# Mutations at a nanobody interface with a DUF1934 protein

A phenylalanine on a loop marked out the binding site on the target, a DUF1934 domain-containing protein from Eubacteriales. Structures and outcomes alike were computed, so every statement about binding is a prediction rather than a measurement.

Target sequence: MEKILIEIKGTQRYGKDTDVTELTTFGTIRDDGVAYIIRYKEELEEPEESVTVTVRVNKDESAVEMTRSGRSHASLLIERSKRHLCNYGTEFGNMLMGVYGRDIEADIENGRFDFEYDIDFNGAVASQNKVRLSFYKTAQ

Starting nanobody: QVQLVESGGGLVQAGGSLRLSCAASGFTIENLPVAWYRQAPGKEREWVAAIISGDGDTKYADSVKGRFTISRDNAKNTVYLQMNSLKPEDTAVYYCYVGVWREYWGQGTQVTVSA

A model of the two together, with the target as the first chain:
């Protein structure tokens, strides 16, 4: 397990509107032989708690599994050109969302992973999403 | 710039009604899950009503079921909470919540119900 500085850029499109989020934080990367696994925390304002995000990117670029653990819990299976039903757990109940993978790029040599996916509910697209992870090895 | 702005709070006597609005700007809320939360002084924030995306299914906390109604007007990009038969225990700051994975919160609006 190797310590990294990671920049996360998220782009969410809701109809014709776009929201861009950016986070720079410390995390870890490991290689399990099949995938690269990045893990980092997001700090929440209130209640004071953190959310752990784990991003598992297959080396062959076939799929990304992205897990968020906190008050809400979800594991997104993003597979190139396929739609998967994923359970999204909230305080007010579970929802089934469709997750369609559009593109996955795993450029370990330049420390950059990019992936795109759509989220839908019963076939109605709720958001079109793009994620860029840029990471850099840190001293010690 | 994404923004959720609540309005419609205020002081009301027990048995009265209020309608809260949550106007969204900088993103389209159609097809996103939406919810209202509330937080009374010294207590944890709790959900009270939600619209589950898809066919518009709604859910309510037991404490407000039958008294509160959540709705959405996609043309106005706005979420509503109609609160009827208000009780002093409904006194709280009410927060709008929209989204999935990337979640958006409003700044809150105060509702005070006097005996």
């Amino acid at each position: 397990m190797e310590k990294i500085l990671i920049e996360i850029k998220g782009t969410q499109r809701y109809g014709k509107d776009t929201d861009v989020t950016e986070l720079t934080t410390f995390g870890t990367i490991r290689d399990d032989g099949v995938a690269y696994i990045i893990r980092y925390k997001e700090e929440l304002e209130e209640p004071e708690e953190s959310v752990t995000v784990t991003v598992r990117v297959n080396k062959d670029e076939s799929a990304v599994e992205m897990t968020r653990s906190g008050r809400s819990h979800a594991s997104l299976l993003i597979e190139r050109s396929k739609r998967h039903l994923c359970n999204y757990g909230t305080e007010f109940g579970n929802m089934l969302m469709g997750v369609y993978g559009r593109d996955i790029e795993a450029d370990i040599e330049n420390g950059r992973f990019d992936f795109e996916y759509d989220i839908d509910f019963n076939g109605a697209v709720a958001s079109q999403n793009k994620v860029r992870l840029s990471f850099y090895k840190t001293a010690q | 710039q994404v923004q959720l702005v609540e309005s419609g709070g205020g002081l009301v006597q027990a048995g009265g009604s209020l309608r809260l609005s949550c106007a969204a700007s900088g993103f389209t809320i159609e097809n996103l899950p939406v919810a209202w939360y509330r937080q009374a002084p010294g207590k944890e924030r709790e959900w009270v009503a939600a619209i589950i995306s898809g066919d518009g299914d709604t859910k309510y906390a037991d404490s407000v079921k039958g008294r509160f109604t959540i709705s959405r007007d996609n043309a106005k990009n706005t979420v509503y909470l109609q609160m009827n038969s208000l009780k002093p225990e409904d006194t709280a700051v009410y927060y709008c919540y929209v989204g999935v994975w990337r979640e958006y919160w409003g700044q809150g609006t105060q509702v005070t119900v006097s005996a």

Numbering was sequential along each chain, with no antibody scheme. The starting nanobody surrounded that phenylalanine, target Phe92, with residues from its framework and all its CDRs. CDR1 and CDR3 also covered neighboring strands, including target Tyr14 and Tyr88. Each nanobody mutant was made from and compared with the best design so far, called the parent sequence.

## S53P/D55E

Applied to the starting nanobody, S53P/D55E was predicted to favor binding. In CDR2, Pro53 lay against target Phe121 as serine had, and Glu55, like aspartate, only grazed target Asn122. Framework Trp47 lost its contacts with target Glu91. The contacts did not explain the gain, although proline may have stiffened the loop. This mutant became the parent sequence.

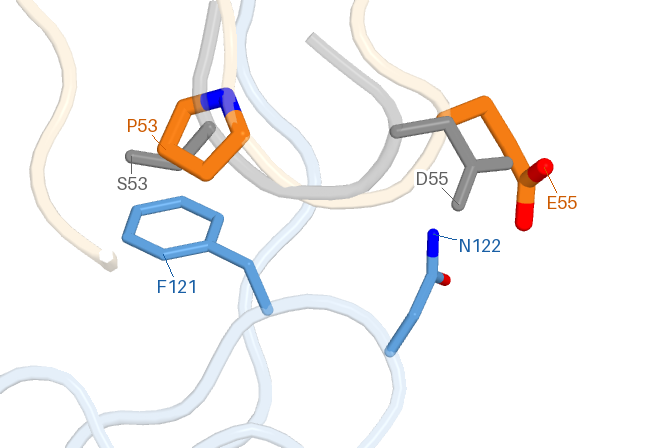
S53P/D55E near target Phe121 and Asn122, with old side chains gray, new ones orange and target residues blue. Here and below, any dashes link polar atoms that lie close in one sampled model; the text follows the consensus of the predictions, so the two can differ.

## L32V/P33T

L32V/P33T amounted to a large downgrade in predicted binding. In the parent's CDR1, Leu32 rested on target Tyr14 and Ala126, and Pro33 on target Met95 and Phe121. The mutant could not be placed reliably. Shortening the leucine and replacing proline with a polar residue may have spoiled this hydrophobic fit.

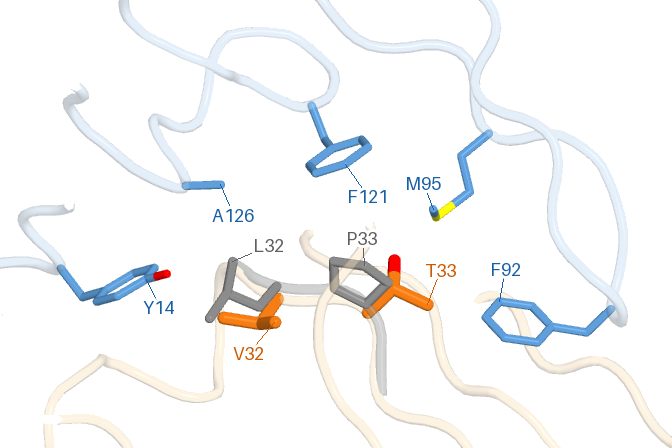
L32V/P33T laid onto the parent pose, with target Tyr14, Met95, Phe121 and Ala126.

## P33W/W101D

Predicted binding after P33W/W101D was greatly reduced, again without a dependable pose. Trp101 in CDR3 had covered target Met66, Thr67, Arg68, Ala74 and Leu76, a largely nonpolar surface ill suited to aspartate. Tryptophan may also have been too bulky for proline's place against target Met95 and Phe121.

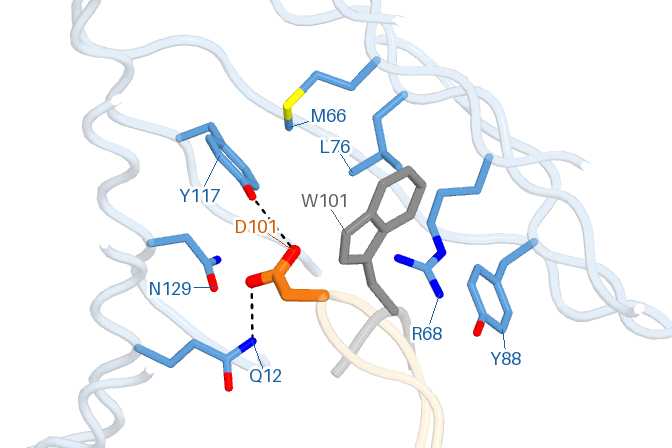
W101D among target Met66, Arg68, Leu76 and Tyr88.

## T28S/E103D

Applied to the parent sequence, T28S/E103D was predicted to disfavor binding. CDR1 position 28 remained at the margin of target Tyr14 and Asp17. In CDR3, Glu103 had only skirted target Arg68, Ser72 and Tyr88 in this parent, whereas Asp103 formed a salt bridge with Arg68. That bridge evidently did not suffice, and binder Tyr97 lost its packing on target Phe92.

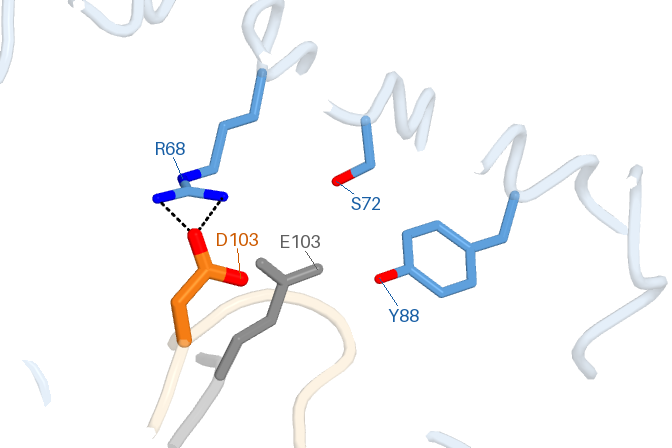
E103D beside target Arg68, Ser72 and Tyr88.

## K59R/Y97I

K59R/Y97I was a predicted upgrade to binding. Lys59 in CDR2 had scarcely reached target Phe92, but arginine lay against it and hydrogen-bonded to the backbone of Phe92 and Asn94. Ile97 in CDR3 gave up tyrosine's contact with Phe92, and binder Val100 left target Phe121. Arginine's reach and multiple donors plausibly explained the gain, though it was not tested alone. Both mutations were carried forward.

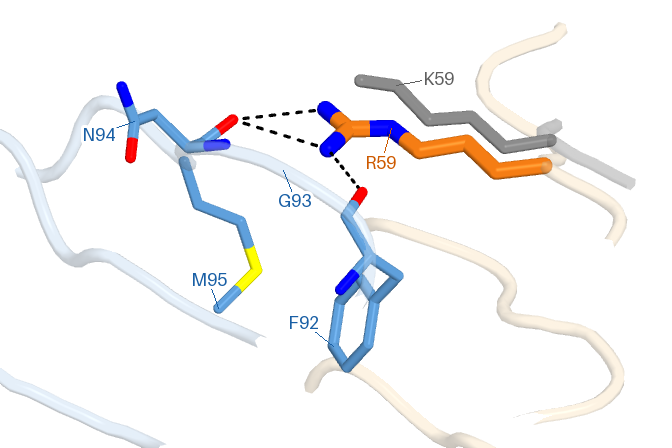
K59R beside target Phe92, Gly93, Asn94 and Met95.

## R59H/Y104M

Binding after R59H/Y104M was predicted to be much weaker. The shorter His59 still touched target Phe92 but lacked arginine's backbone hydrogen bonds. In CDR3, Tyr104 had packed and hydrogen-bonded with target Tyr14 and Asp19, whereas methionine kept only the Tyr14 packing. Binder Asn31 also lost its bond to the target Val125 backbone. Packing apparently could not replace these polar contacts.

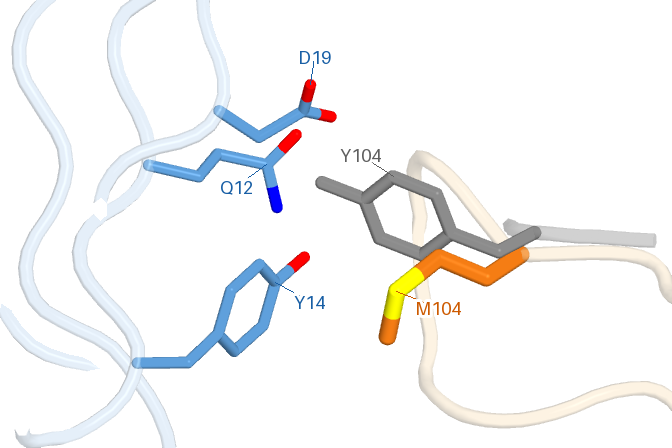
Y104M near target Gln12, Tyr14 and Asp19.

## N31V/P53N/W101F

Introducing N31V/P53N/W101F was predicted to disfavor binding. Val31 in CDR1 packed on target Ala124 and Ala126 but could not make asparagine's hydrogen bond to the Val125 backbone. Asn53 left target Phe121 and only brushed Asn122. Phe101 found hydrophobic partners, including target Leu76, Met97 and Ile119, but lost the backbone hydrogen bonds that Trp101 made with Arg68 and Tyr88. Any of these losses could have contributed.

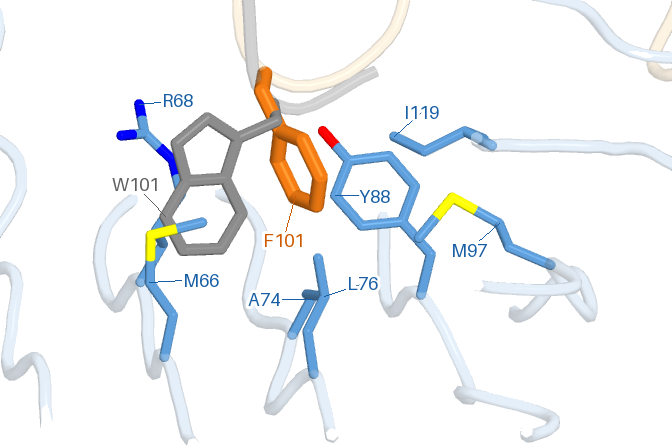
W101F among target Met66, Arg68, Leu76, Tyr88, Met97 and Ile119.

## F27M/T28Q/R102I

F27M/T28Q/R102I represented an upgrade in predicted binding. Met27 kept phenylalanine's packing on target Tyr14 and added a backbone hydrogen bond to Asp17. Where threonine had made little contact, Gln28 lay along target Tyr14, Gly15 and Lys16, bonding backbone to backbone with Tyr14 and also to Asp17. In CDR3, Ile102 retained target Gln12 but gave up arginine's Thr21 contact and salt bridges with Asp19 and Glu45. Closer CDR1 contact may have compensated. This mutant became the parent sequence.

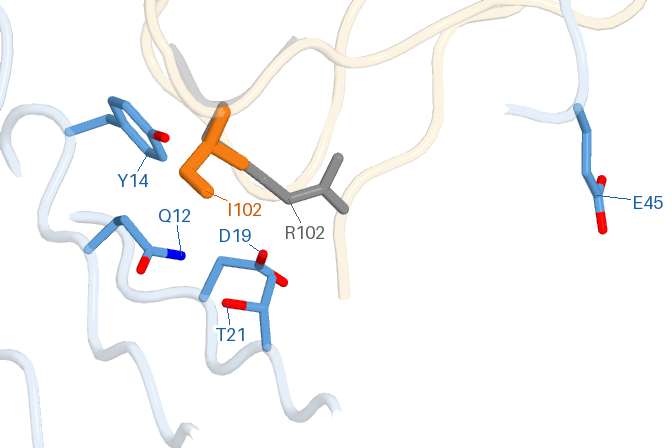
R102I near target Gln12, Asp19, Thr21 and Glu45.

## M27F/R59K/E103D

Predicted binding after M27F/R59K/E103D fell sharply, and no trustworthy pose emerged. In the parent, Met27 contacted target Tyr14 and Asp17, Arg59 held the Phe92 loop, and Glu103 hydrogen-bonded to target Ser72 and Tyr88. Phe27 and Lys59 had both been compatible with the starting pose, so the combination may have been responsible.

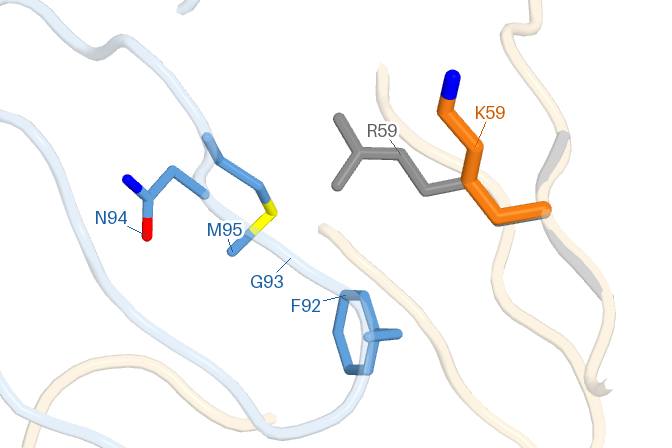
R59K laid onto the parent pose, with target Phe92, Gly93, Asn94 and Met95.

## N31Q/E103W

Applied to the parent sequence, N31Q/E103W disfavored predicted binding. Gln31 packed on target Tyr14 and Ala126 without asparagine's bond to Val125. Trp103 traded the hydrogen bonds with target Ser72 and Tyr88 for broad packing that included Arg68, Ala74 and Phe92. The pose shifted, perhaps to accommodate the larger residues, and binder Met27 lost target Tyr14 and Asp17.

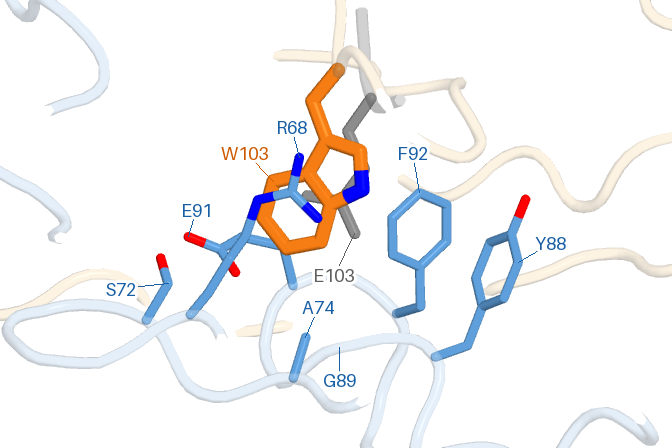
E103W with target Arg68, Ser72, Tyr88 and Phe92, the old binder laid onto the new pose.

## N31W/E103V/Y104Q

N31W/E103V/Y104Q was a large predicted downgrade. Trp31 packed on target Tyr14 in place of the Val125 and Ala126 contacts. Val103 could not hydrogen-bond to target Ser72 and Tyr88 as glutamate had, and Gln104 lost tyrosine's bonds to target Gln12, Tyr14 and Asp19. The pose shifted, plausibly because CDR1 and CDR3 lost polar anchors together.

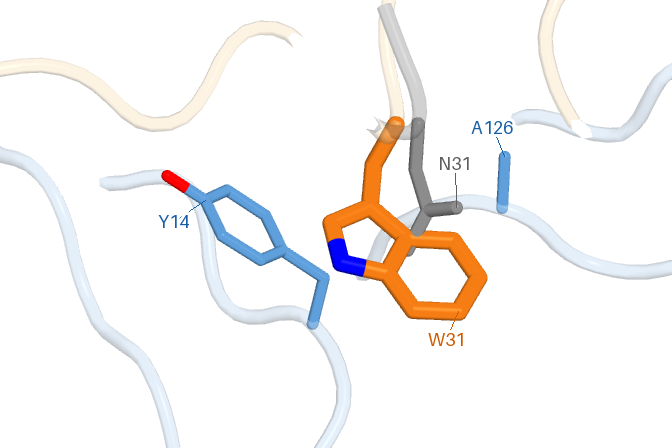
N31W with target Tyr14 and Ala126, the old binder laid onto the new pose.

## G26F/Q28N

Binding after G26F/Q28N was predicted to be about the same. Phe26 in CDR1, like glycine, stayed peripheral near target Asp17. Asn28 made a backbone hydrogen bond to Asp17 but lost glutamine's contacts with target Tyr14, Gly15 and Lys16, suggesting that these were dispensable in this setting. The parent sequence was retained.

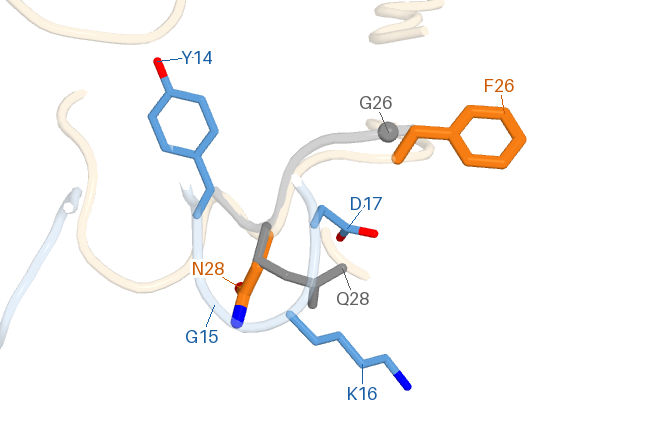
G26F/Q28N beside target Tyr14, Gly15, Lys16 and Asp17.

## P33V/R59G

Introducing P33V/R59G strongly disfavored predicted binding. The nanobody adopted a different pose, in which Val33 had left target Met95 and Phe121 and only grazed Tyr88. Gly59, lacking a side chain, kept none of arginine's hold on target Phe92 and Asn94. The original orientation probably depended on one or both replaced residues.

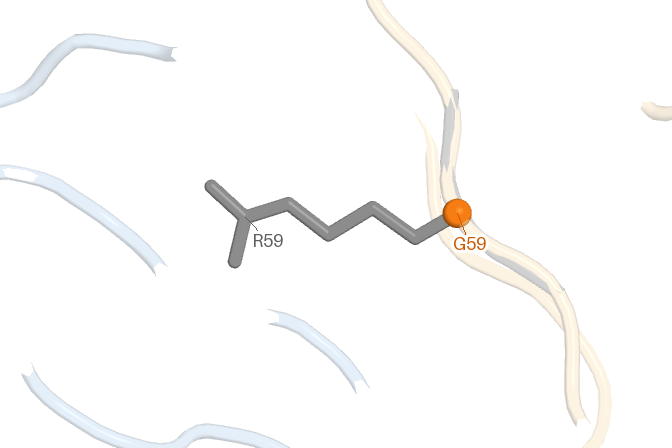
R59G, with the old binder laid onto the new pose and no target residue near enough to draw.

## Q28D/R59K/W101F

Q28D/R59K/W101F amounted to a predicted downgrade. Asp28 reduced glutamine's contacts to glancing ones with target Tyr14, Gly15 and Asp17, and Lys59 lost the hydrogen bonds to the Phe92 loop. Phe101 preserved much of tryptophan's packing and the backbone bond to target Arg68, but not that to Tyr88. The result was consistent with a preference for Arg59 and Trp101, without isolating either.

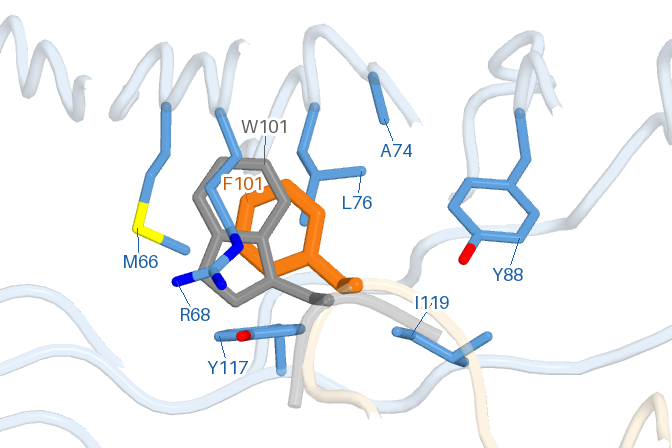
W101F among target Met66, Arg68, Ala74, Leu76 and Tyr88.

## A50L/V100Y

Predicted binding after A50L/V100Y was greatly reduced. Leu50 in CDR2 added target Met95 to alanine's Phe92 contact. Tyr100 in CDR3 kept valine's packing on target Tyr88, Met97 and Ile119, reached Phe121, and hydrogen-bonded to Tyr88 and Ser127. However, binder Tyr37 lost target Glu91 and binder Ile52 lost Phe92. The added bulk may have disturbed the fit around that loop.

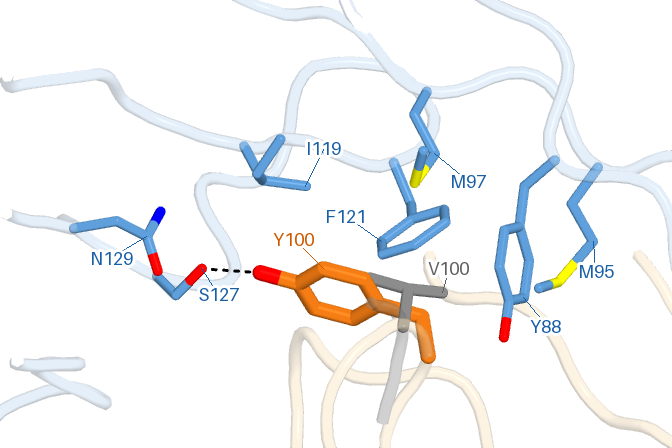
V100Y among target Tyr88, Met97, Ile119, Phe121 and Ser127.

## G26F/Q28E

Applied to the parent sequence, G26F/Q28E was roughly neutral for predicted binding. Phe26 again stayed peripheral. Glu28 lost glutamine's contacts with target Tyr14 and Lys16, kept Gly15, and made a backbone hydrogen bond to Asp17 despite their like charges. This edge of the interface appeared tolerant, and the parent sequence was retained.

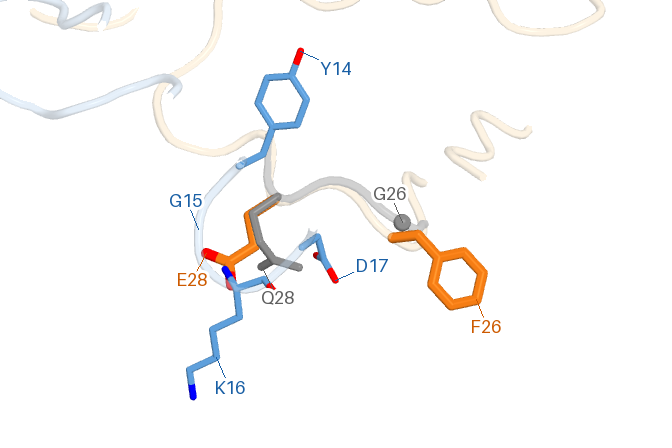
G26F/Q28E beside target Tyr14, Gly15, Lys16 and Asp17.

## The resulting design and the target's preferences

The best design carried F27M/T28Q/S53P/D55E/K59R/Y97I/R102I. It had a confidently modelled interface and far better predicted binding than the starting nanobody.

Final nanobody: QVQLVESGGGLVQAGGSLRLSCAASGMQIENLPVAWYRQAPGKEREWVAAIIPGEGDTRYADSVKGRFTISRDNAKNTVYLQMNSLKPEDTAVYYCIVGVWIEYWGQGTQVTVSA

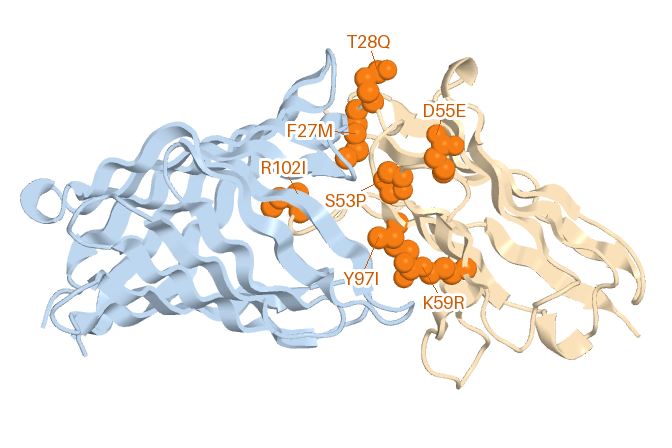
The final complex, with the target pale blue, the nanobody pale orange and side chains that differ from the start as orange spheres.

Because mutations were always combined, preferences at single positions remained inferences. The predictions favored enclosing target Phe92 with small Ala35 and Ala50 and larger hydrophobic Trp47 and Ile52, while Arg59 donated hydrogen bonds to that loop's backbone. On the target's nonpolar strands, they favored Leu32 against Tyr14, compact Pro33 and Pro53 against Phe121, modestly sized Val100 against Tyr88, Met97 and Ile119, and the broad ring of Trp101 over Met66, Arg68 and Leu76.

The favored polar residues were Asn31 for the target Val125 backbone, Glu103 for target Ser72 and Tyr88, and Tyr104 for target Gln12, Tyr14 and Asp19. Met27 and Gln28 suited the target's Tyr14 to Asp17 edge, although positions 26 and 28 allowed some variation and position 102 did not need a charge. The predictions argued against replacing Pro33 or Arg59, placing an acid at 101, enlarging positions 50 and 100 together, and trading these hydrogen bonds for packing alone.